Q: The target is a DUF4440 domain-containing protein from Bacillales: MFNYEQVHLNSKHRLDKTYLDYLHSDFKEIGHSGNIITKNDLYFIELNTFDYEIIDFEYKSLSDNCRLSVYTLINYTTNRNSRRSLLWLWYDDDWKLYFHQGTPLN

The starting minibinder is: SPRVLRVLAAALPHVAFILGDRFSPDLGRRFRAVFADVLAEMERRVAAGEVKDGDVREVTVKFRGDRVVVTVVTKSGRATIEPELPPPAPQ

In silico complex, binder last:
Amino acid sequence: MFNYEQVHLNSKHRLDKTYLDYLHSDFKEIGHSGNIITKNDLYFIELNTFDYEIIDFEYKSLSDNCRLSVYTLINYTTNRNSRRSLLWLWYDDDWKLYFHQGTPLN
Amino acid sequence: SPRVLRVLAAALPHVAFILGDRFSPDLGRRFRAVFADVLAEMERRVAAGEVKDGDVREVTVKFRGDRVVVTVVTKSGRATIEPELPPPAPQ
């Protein structure tokens, strides 16, 4: 079972790694075990697809160049649900994902 | 143009991108379809004096199923708009 804490859920983006284009160069993710995953780490990781649902989505504009999004992920493949937070920064003329952390709901 | 409109106009496309990535391309597209309505309603409220323009403290967009709530907060108050999403595309 590959780490489902990974930030990108869209199956096409996960399989062909186009999701890397959305990541800030200094991107970090904290996994469920407390491990740090960087953008460079994701280059070498093959992500699995899964069946999921997103509920209770919330987006906040914190400043002109900083955004926060939060949602609950229902994972039908693993039956492990989580609450996810994502911090987006304006960087290199686009919104880049700077930080992601999922917290297990179990 | 009013500050509340500029901030809202910048936030809405980013939300639609995230929805397409996290939920589905269909939901992202359906949210894009209501941008004009959300901006027009906010513009109407500002012109009518129902919303006082000023520095924006917060823009929030919340989804629960197909129900969407857009909130803008300034020092002078809070404005909430609940646009009606078009139905999903046929399968």

All structures and binding outcomes here are computed predictions, not measurements. What does the binder edit F63L do?

A: Predicted binding is about the same, so the starting design remains the parent. Like phenylalanine, leucine at this strand position touches target F57 and shares a backbone hydrogen bond with it, suggesting the ring is dispensable.

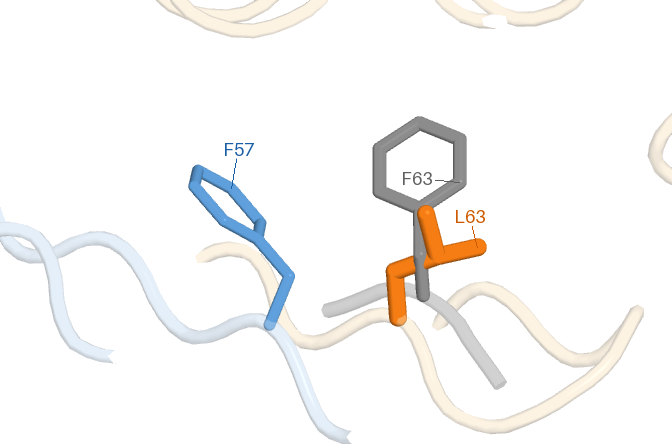
F63L beside target F57, with the old side chain gray, the new one orange and the target blue. Each close-up shows one of several predicted models, with close polar atoms joined by dashes; the text goes by what most predictions agree on, which may be fewer bonds.

Q: What about R22I/V59W/V61K?

A: This mutant scores far below the parent. Binder R22, on the first helix, loses the group that hydrogen-bonds to target V7 and Y71, while the replaced strand valines pair with the backbone of target S61 and Y59. The new pose is uncertain, and no single edit can be blamed.

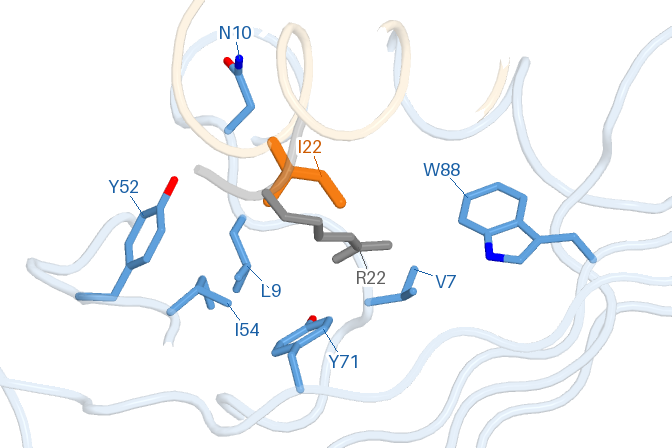
R22I overlaid on the parent's pose, near target V7 and Y71.

Q: And H14W/I18W/R22L?

A: The modelled interaction gets much weaker. In the parent, helix residues H14 and I18 both rest against target Y59 and W88. Two tryptophans may crowd that surface, and leucine cannot make R22's side-chain hydrogen bonds, but no reliable pose confirms either explanation.

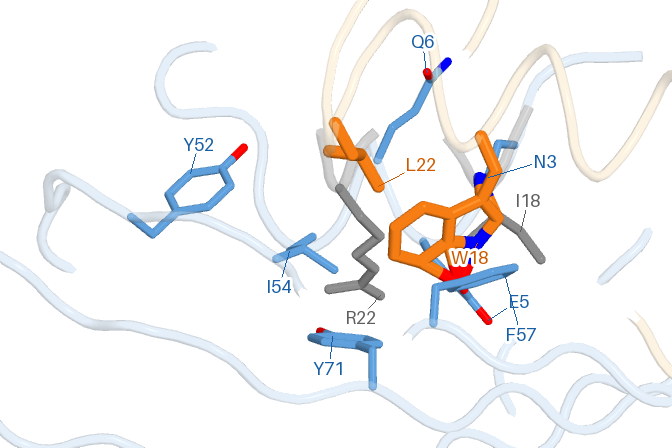
R22L and I18W with target Y52, I54, F57 and Y71.

Q: How does V15S fare?

A: It comes out behind in the prediction. The helix valine leans on target Y59. A small, polar serine plausibly gives up that hydrophobic contact, though its placement is unclear.

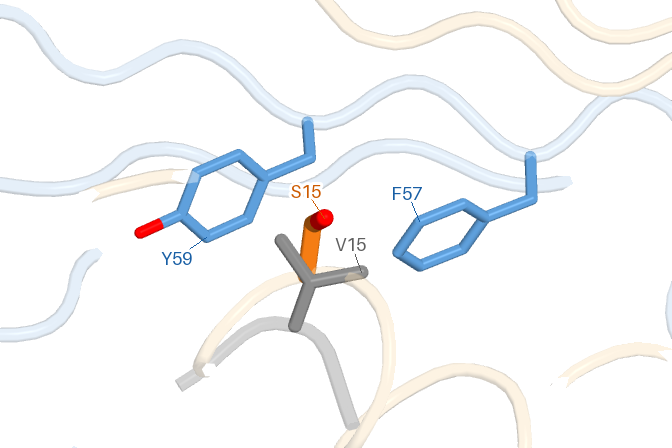
V15S beside target F57 and Y59.

Q: What happens with H14L/G20W/R22M?

A: Predicted binding is far weaker, with no dependable pose. The edits remove side chains that hydrogen-bond to target Y59, V7 and Y71, and add bulk where glycine only grazes target N10. Their effects cannot be separated.

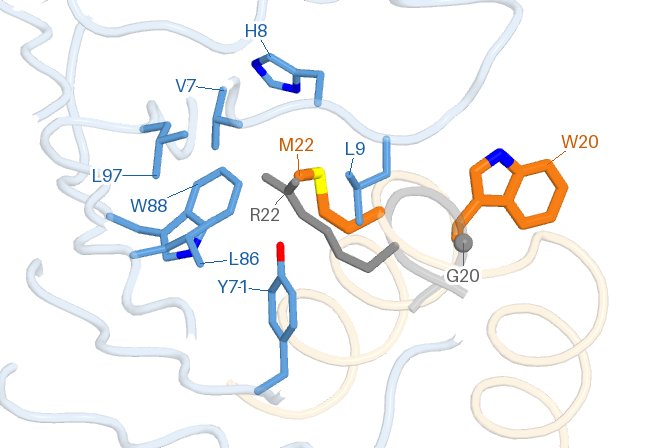
R22M and G20W overlaid on the parent's pose, near target V7, H8, L9 and Y71.

Q: And H14R alone?

A: It scores far below the parent. Histidine hydrogen-bonds to target Y59 and nestles among target R67, W88 and W95. Arginine cannot be placed with confidence, but its length and positive charge probably fit poorly beside R67.

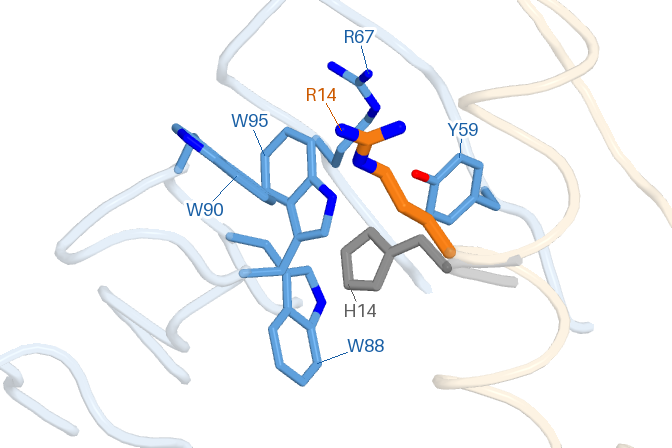
H14R overlaid on the parent's pose, among target Y59, R67, W88 and W95.

Q: What does V59M/T60A/V61T do?

A: The modelled interaction gets weaker. This stretch of the parent's strand pairs with target S61 and Y59, with T60 touching target E58. Losing two beta-branched residues, which favor strands, might loosen the pairing, although the mutant's arrangement is unresolved.

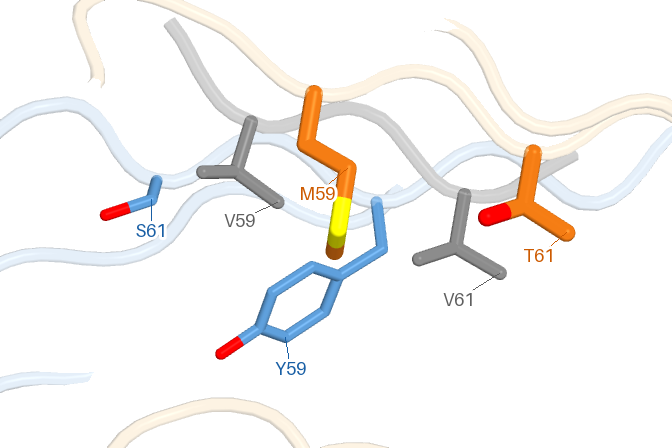
V59M and V61T overlaid on the parent's pose, beside target Y59 and S61.

Q: How about A11R?

A: Predicted binding is much weaker. This helix alanine only brushes target Y59. The new contacts are uncertain, but arginine would bring bulk and a like charge near target R67.

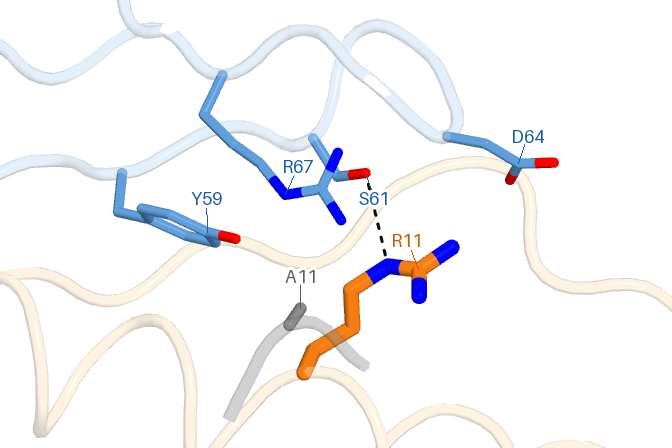
A11R with target Y59, S61, D64 and R67.

Q: What comes of F23L?

A: It comes out far ahead in the prediction and becomes the parent. At the end of the first helix, leucine keeps phenylalanine's contacts with target I54 and F57, adds target Y71, and hydrogen-bonds through its backbone to target Y52. Binder R64 also gains a salt bridge to target E58. The smaller hydrophobic side chain may let the helix settle more snugly.

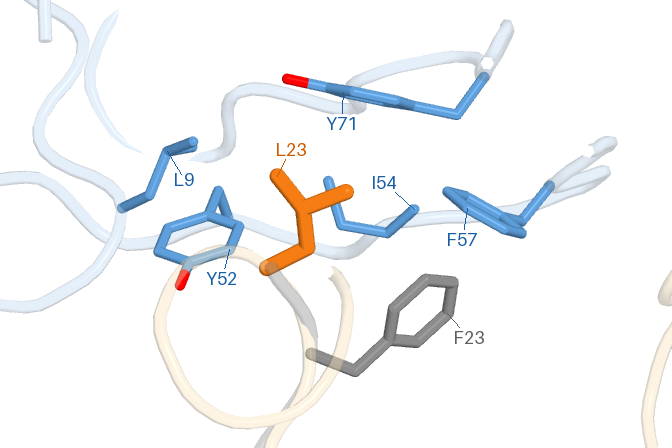
F23L among target L9, Y52, I54, F57 and Y71.

Q: And I18R/L23M/F63P?

A: The mutant scores far below the parent and has no trustworthy pose. All three original residues touch target F57. Arginine may bury a charge in this hydrophobic patch, and proline lacks the backbone NH used in strand pairing, but no edit is isolated.

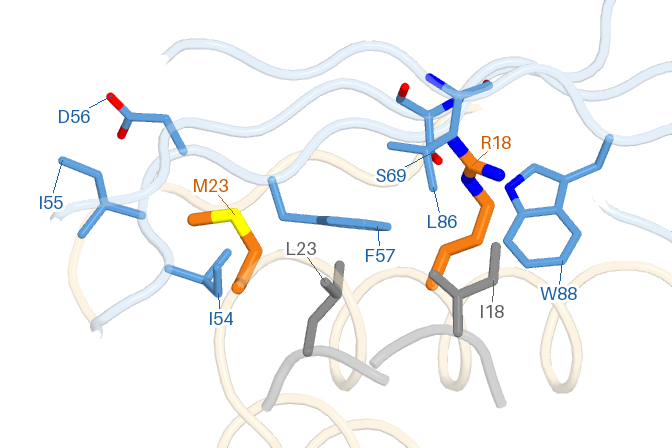
I18R and L23M overlaid on the parent's pose, near target I54, F57 and W88.

Q: What about F63N?

A: The modelled interaction gets far weaker. The geometry is uncertain, but since similarly sized leucine is tolerated in the starting design, asparagine's polarity against target F57 is the likely problem.

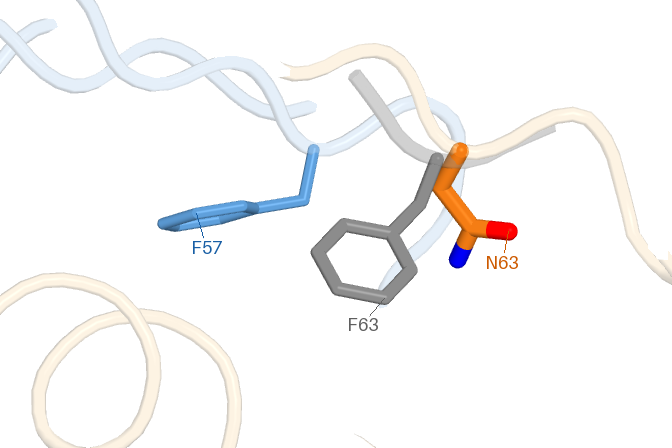
F63N overlaid on the parent's pose, beside target F57.

Q: And F63W?

A: Predicted binding is weaker. Tryptophan keeps both the backbone bond and the packing with target F57, but neighboring binder R64 loses its salt bridge to target E58. The larger ring may shift the strand's end.

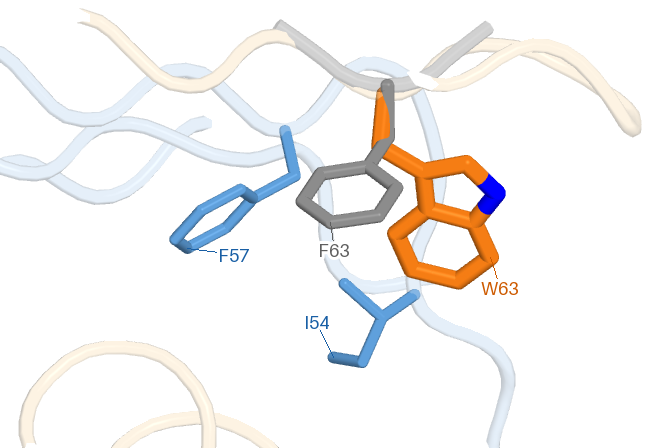
F63W beside target I54 and F57.

Q: How does R22F fare?

A: It scores above the parent and is carried forward. In the F23L parent, arginine merely rests on target Y22. Phenylalanine lies against target H8, Y22 and W88, and its backbone pairs with target L9 and N10. Binder F17 also gains contact with target W88, and binder D21 a backbone hydrogen bond to target N10, although binder R64 loses its salt bridge to target D56. A ring seems to suit this aromatic pocket.

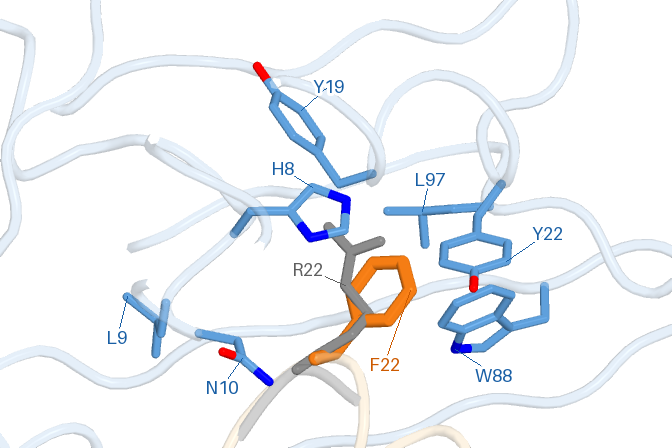
R22F among target H8, L9, N10, Y22 and W88.

Q: What happens with A11D/S24D/F63I?

A: Predicted binding is stronger, making this the new parent. Where alanine hardly reaches the target, D11 hydrogen-bonds to target Y59 and forms a salt bridge with target R67. Loop residue D24 has less contact with target I54 than serine does, and I63 preserves the contacts with target F57. The new charge pair is a plausible contributor, but the three edits share the credit.

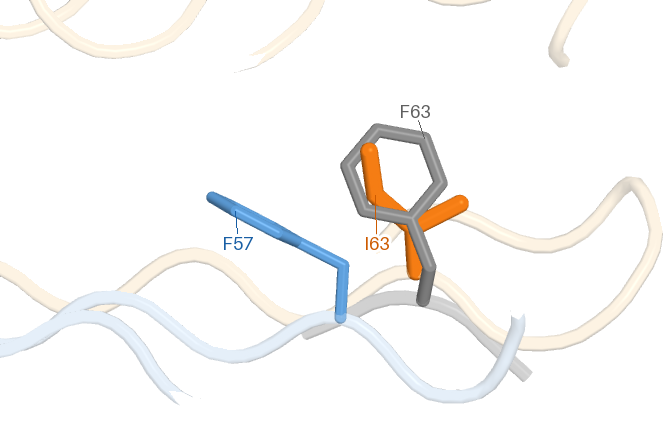
F63I beside target F57.

Q: What does I63W do?

A: It comes out about level in the prediction, so I63 stays. The backbone bond to target F57 survives, while packing there and binder D11's hydrogen bond to target Y59 are lost. The contacts do not explain why this costs so little.

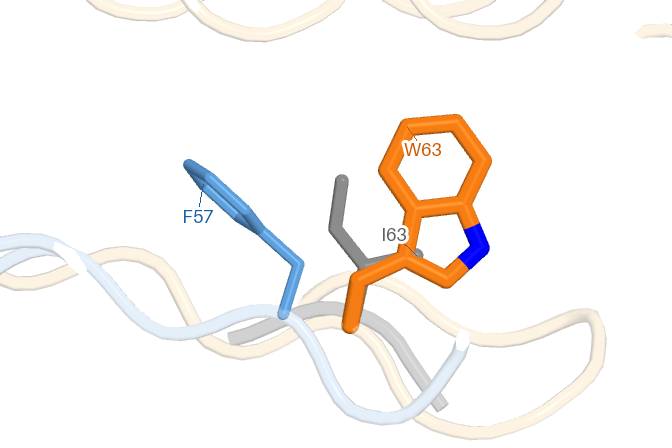
I63W beside target F57.

Q: And F22R?

A: The modelled interaction gets weaker. Phenylalanine here contacts target V7, H8, Y22, L86, W88 and L97. Arginine reaches only target H13 and Y22, and the backbone pairing with target L9 and N10 disappears. This reversal supports the pocket's apparent preference for the ring.

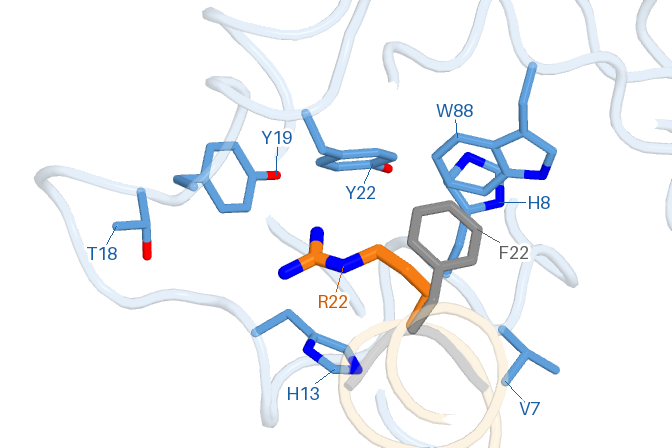
F22R among target V7, H8, H13, Y22 and W88.

Q: How about I18Y?

A: It scores below the parent. Tyrosine keeps target F57 and W88 but trades target Y59 for S69 and L86. Binder D11 also loses target Y59, and binder H14 loses target R67, suggesting that the larger side chain displaces the helix.

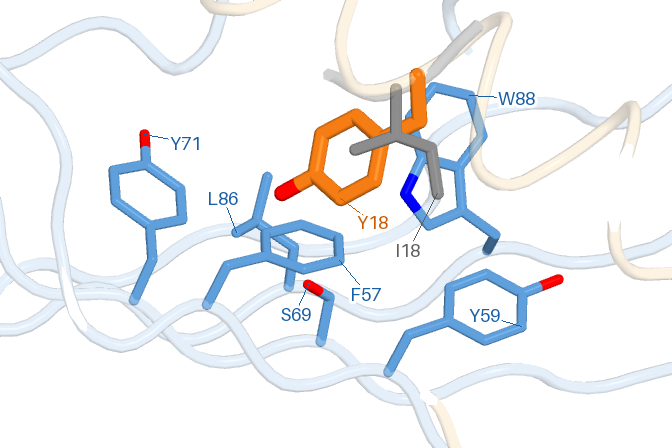
I18Y among target F57, Y59, S69, L86 and W88.

Q: What comes of V61R?

A: Predicted binding is far weaker. Arginine retains valine's backbone bond and packing with target Y59. Elsewhere, binder D11 and F22 lose hydrogen bonds to target Y59 and H8 respectively, and binder V15 leaves target F57. A long, charged side chain may disturb the helix, but these changes only partly explain so large a drop.

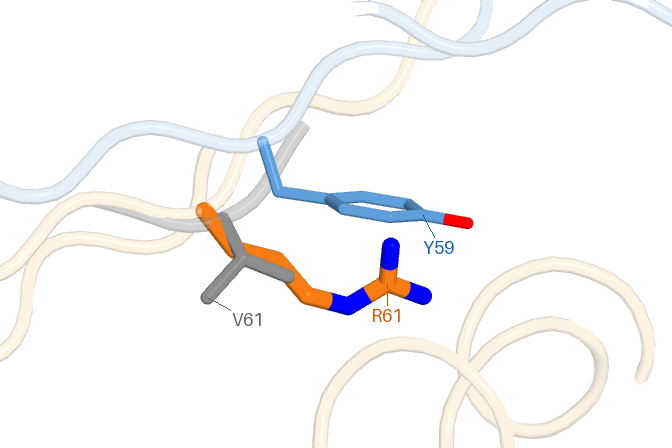
V61R beside target Y59.

Q: And D11F?

A: It falls far behind in the prediction. Phenylalanine touches target Y59, K60, S61 and R67 but cannot supply aspartate's hydrogen bond or salt bridge, and binder F17, D21 and F22 lose contacts farther along the helix. Complementary charge appears to matter more here than added surface.

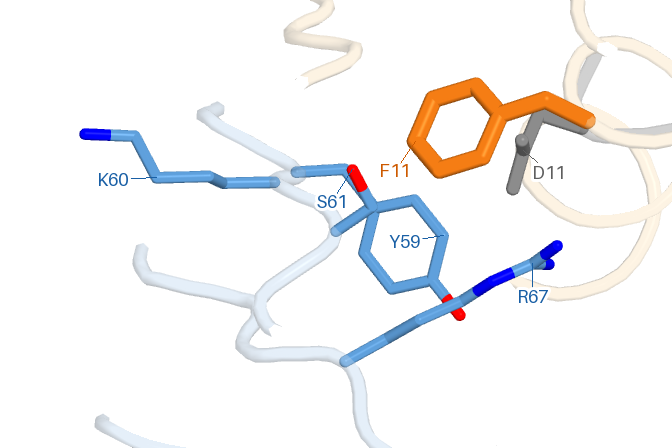
D11F with target Y59, K60, S61 and R67.

Q: Which design is best overall?

A: The one carrying A11D/R22F/F23L/S24D/F63I, which has a confidently modelled interface and far stronger predicted binding than the start: SPRVLRVLAADLPHVAFILGDFLDPDLGRRFRAVFADVLAEMERRVAAGEVKDGDVREVTVKIRGDRVVVTVVTKSGRATIEPELPPPAPQ

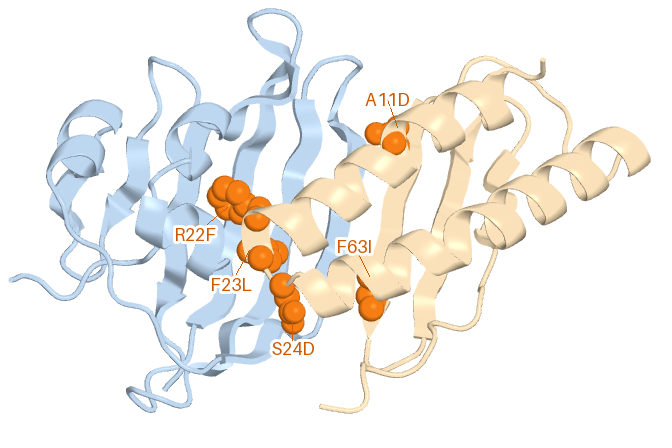
The final complex, with the target pale blue, the binder pale orange and side chains that differ from the start as orange spheres.

Q: What does this target want from a binder?

A: The predictions favor a helix covering the target's aromatic surface at F57, Y59 and W88, alongside a strand whose positions 59, 61 and 63 pair with the backbone of target S61, Y59 and F57.

On the binder helix, they favor keeping H14 for its hydrogen bond and fit, and V15 and I18 as compact hydrophobic residues. Phenylalanine at 22 suits the pocket around target Y22 and W88, and leucine at 23 sits against target F57 and Y71. Aspartate at 11 complements target R67, though its advantage over alanine is not isolated. On the binder strand, they favor valine at 61 and a hydrophobic residue such as isoleucine, leucine or phenylalanine at 63, where tryptophan offers no gain.

The predictions argue against arginine at binder positions 11, 14, 22 and 61, phenylalanine at 11, tyrosine at 18, and polar replacements such as serine at 15 or asparagine at 63.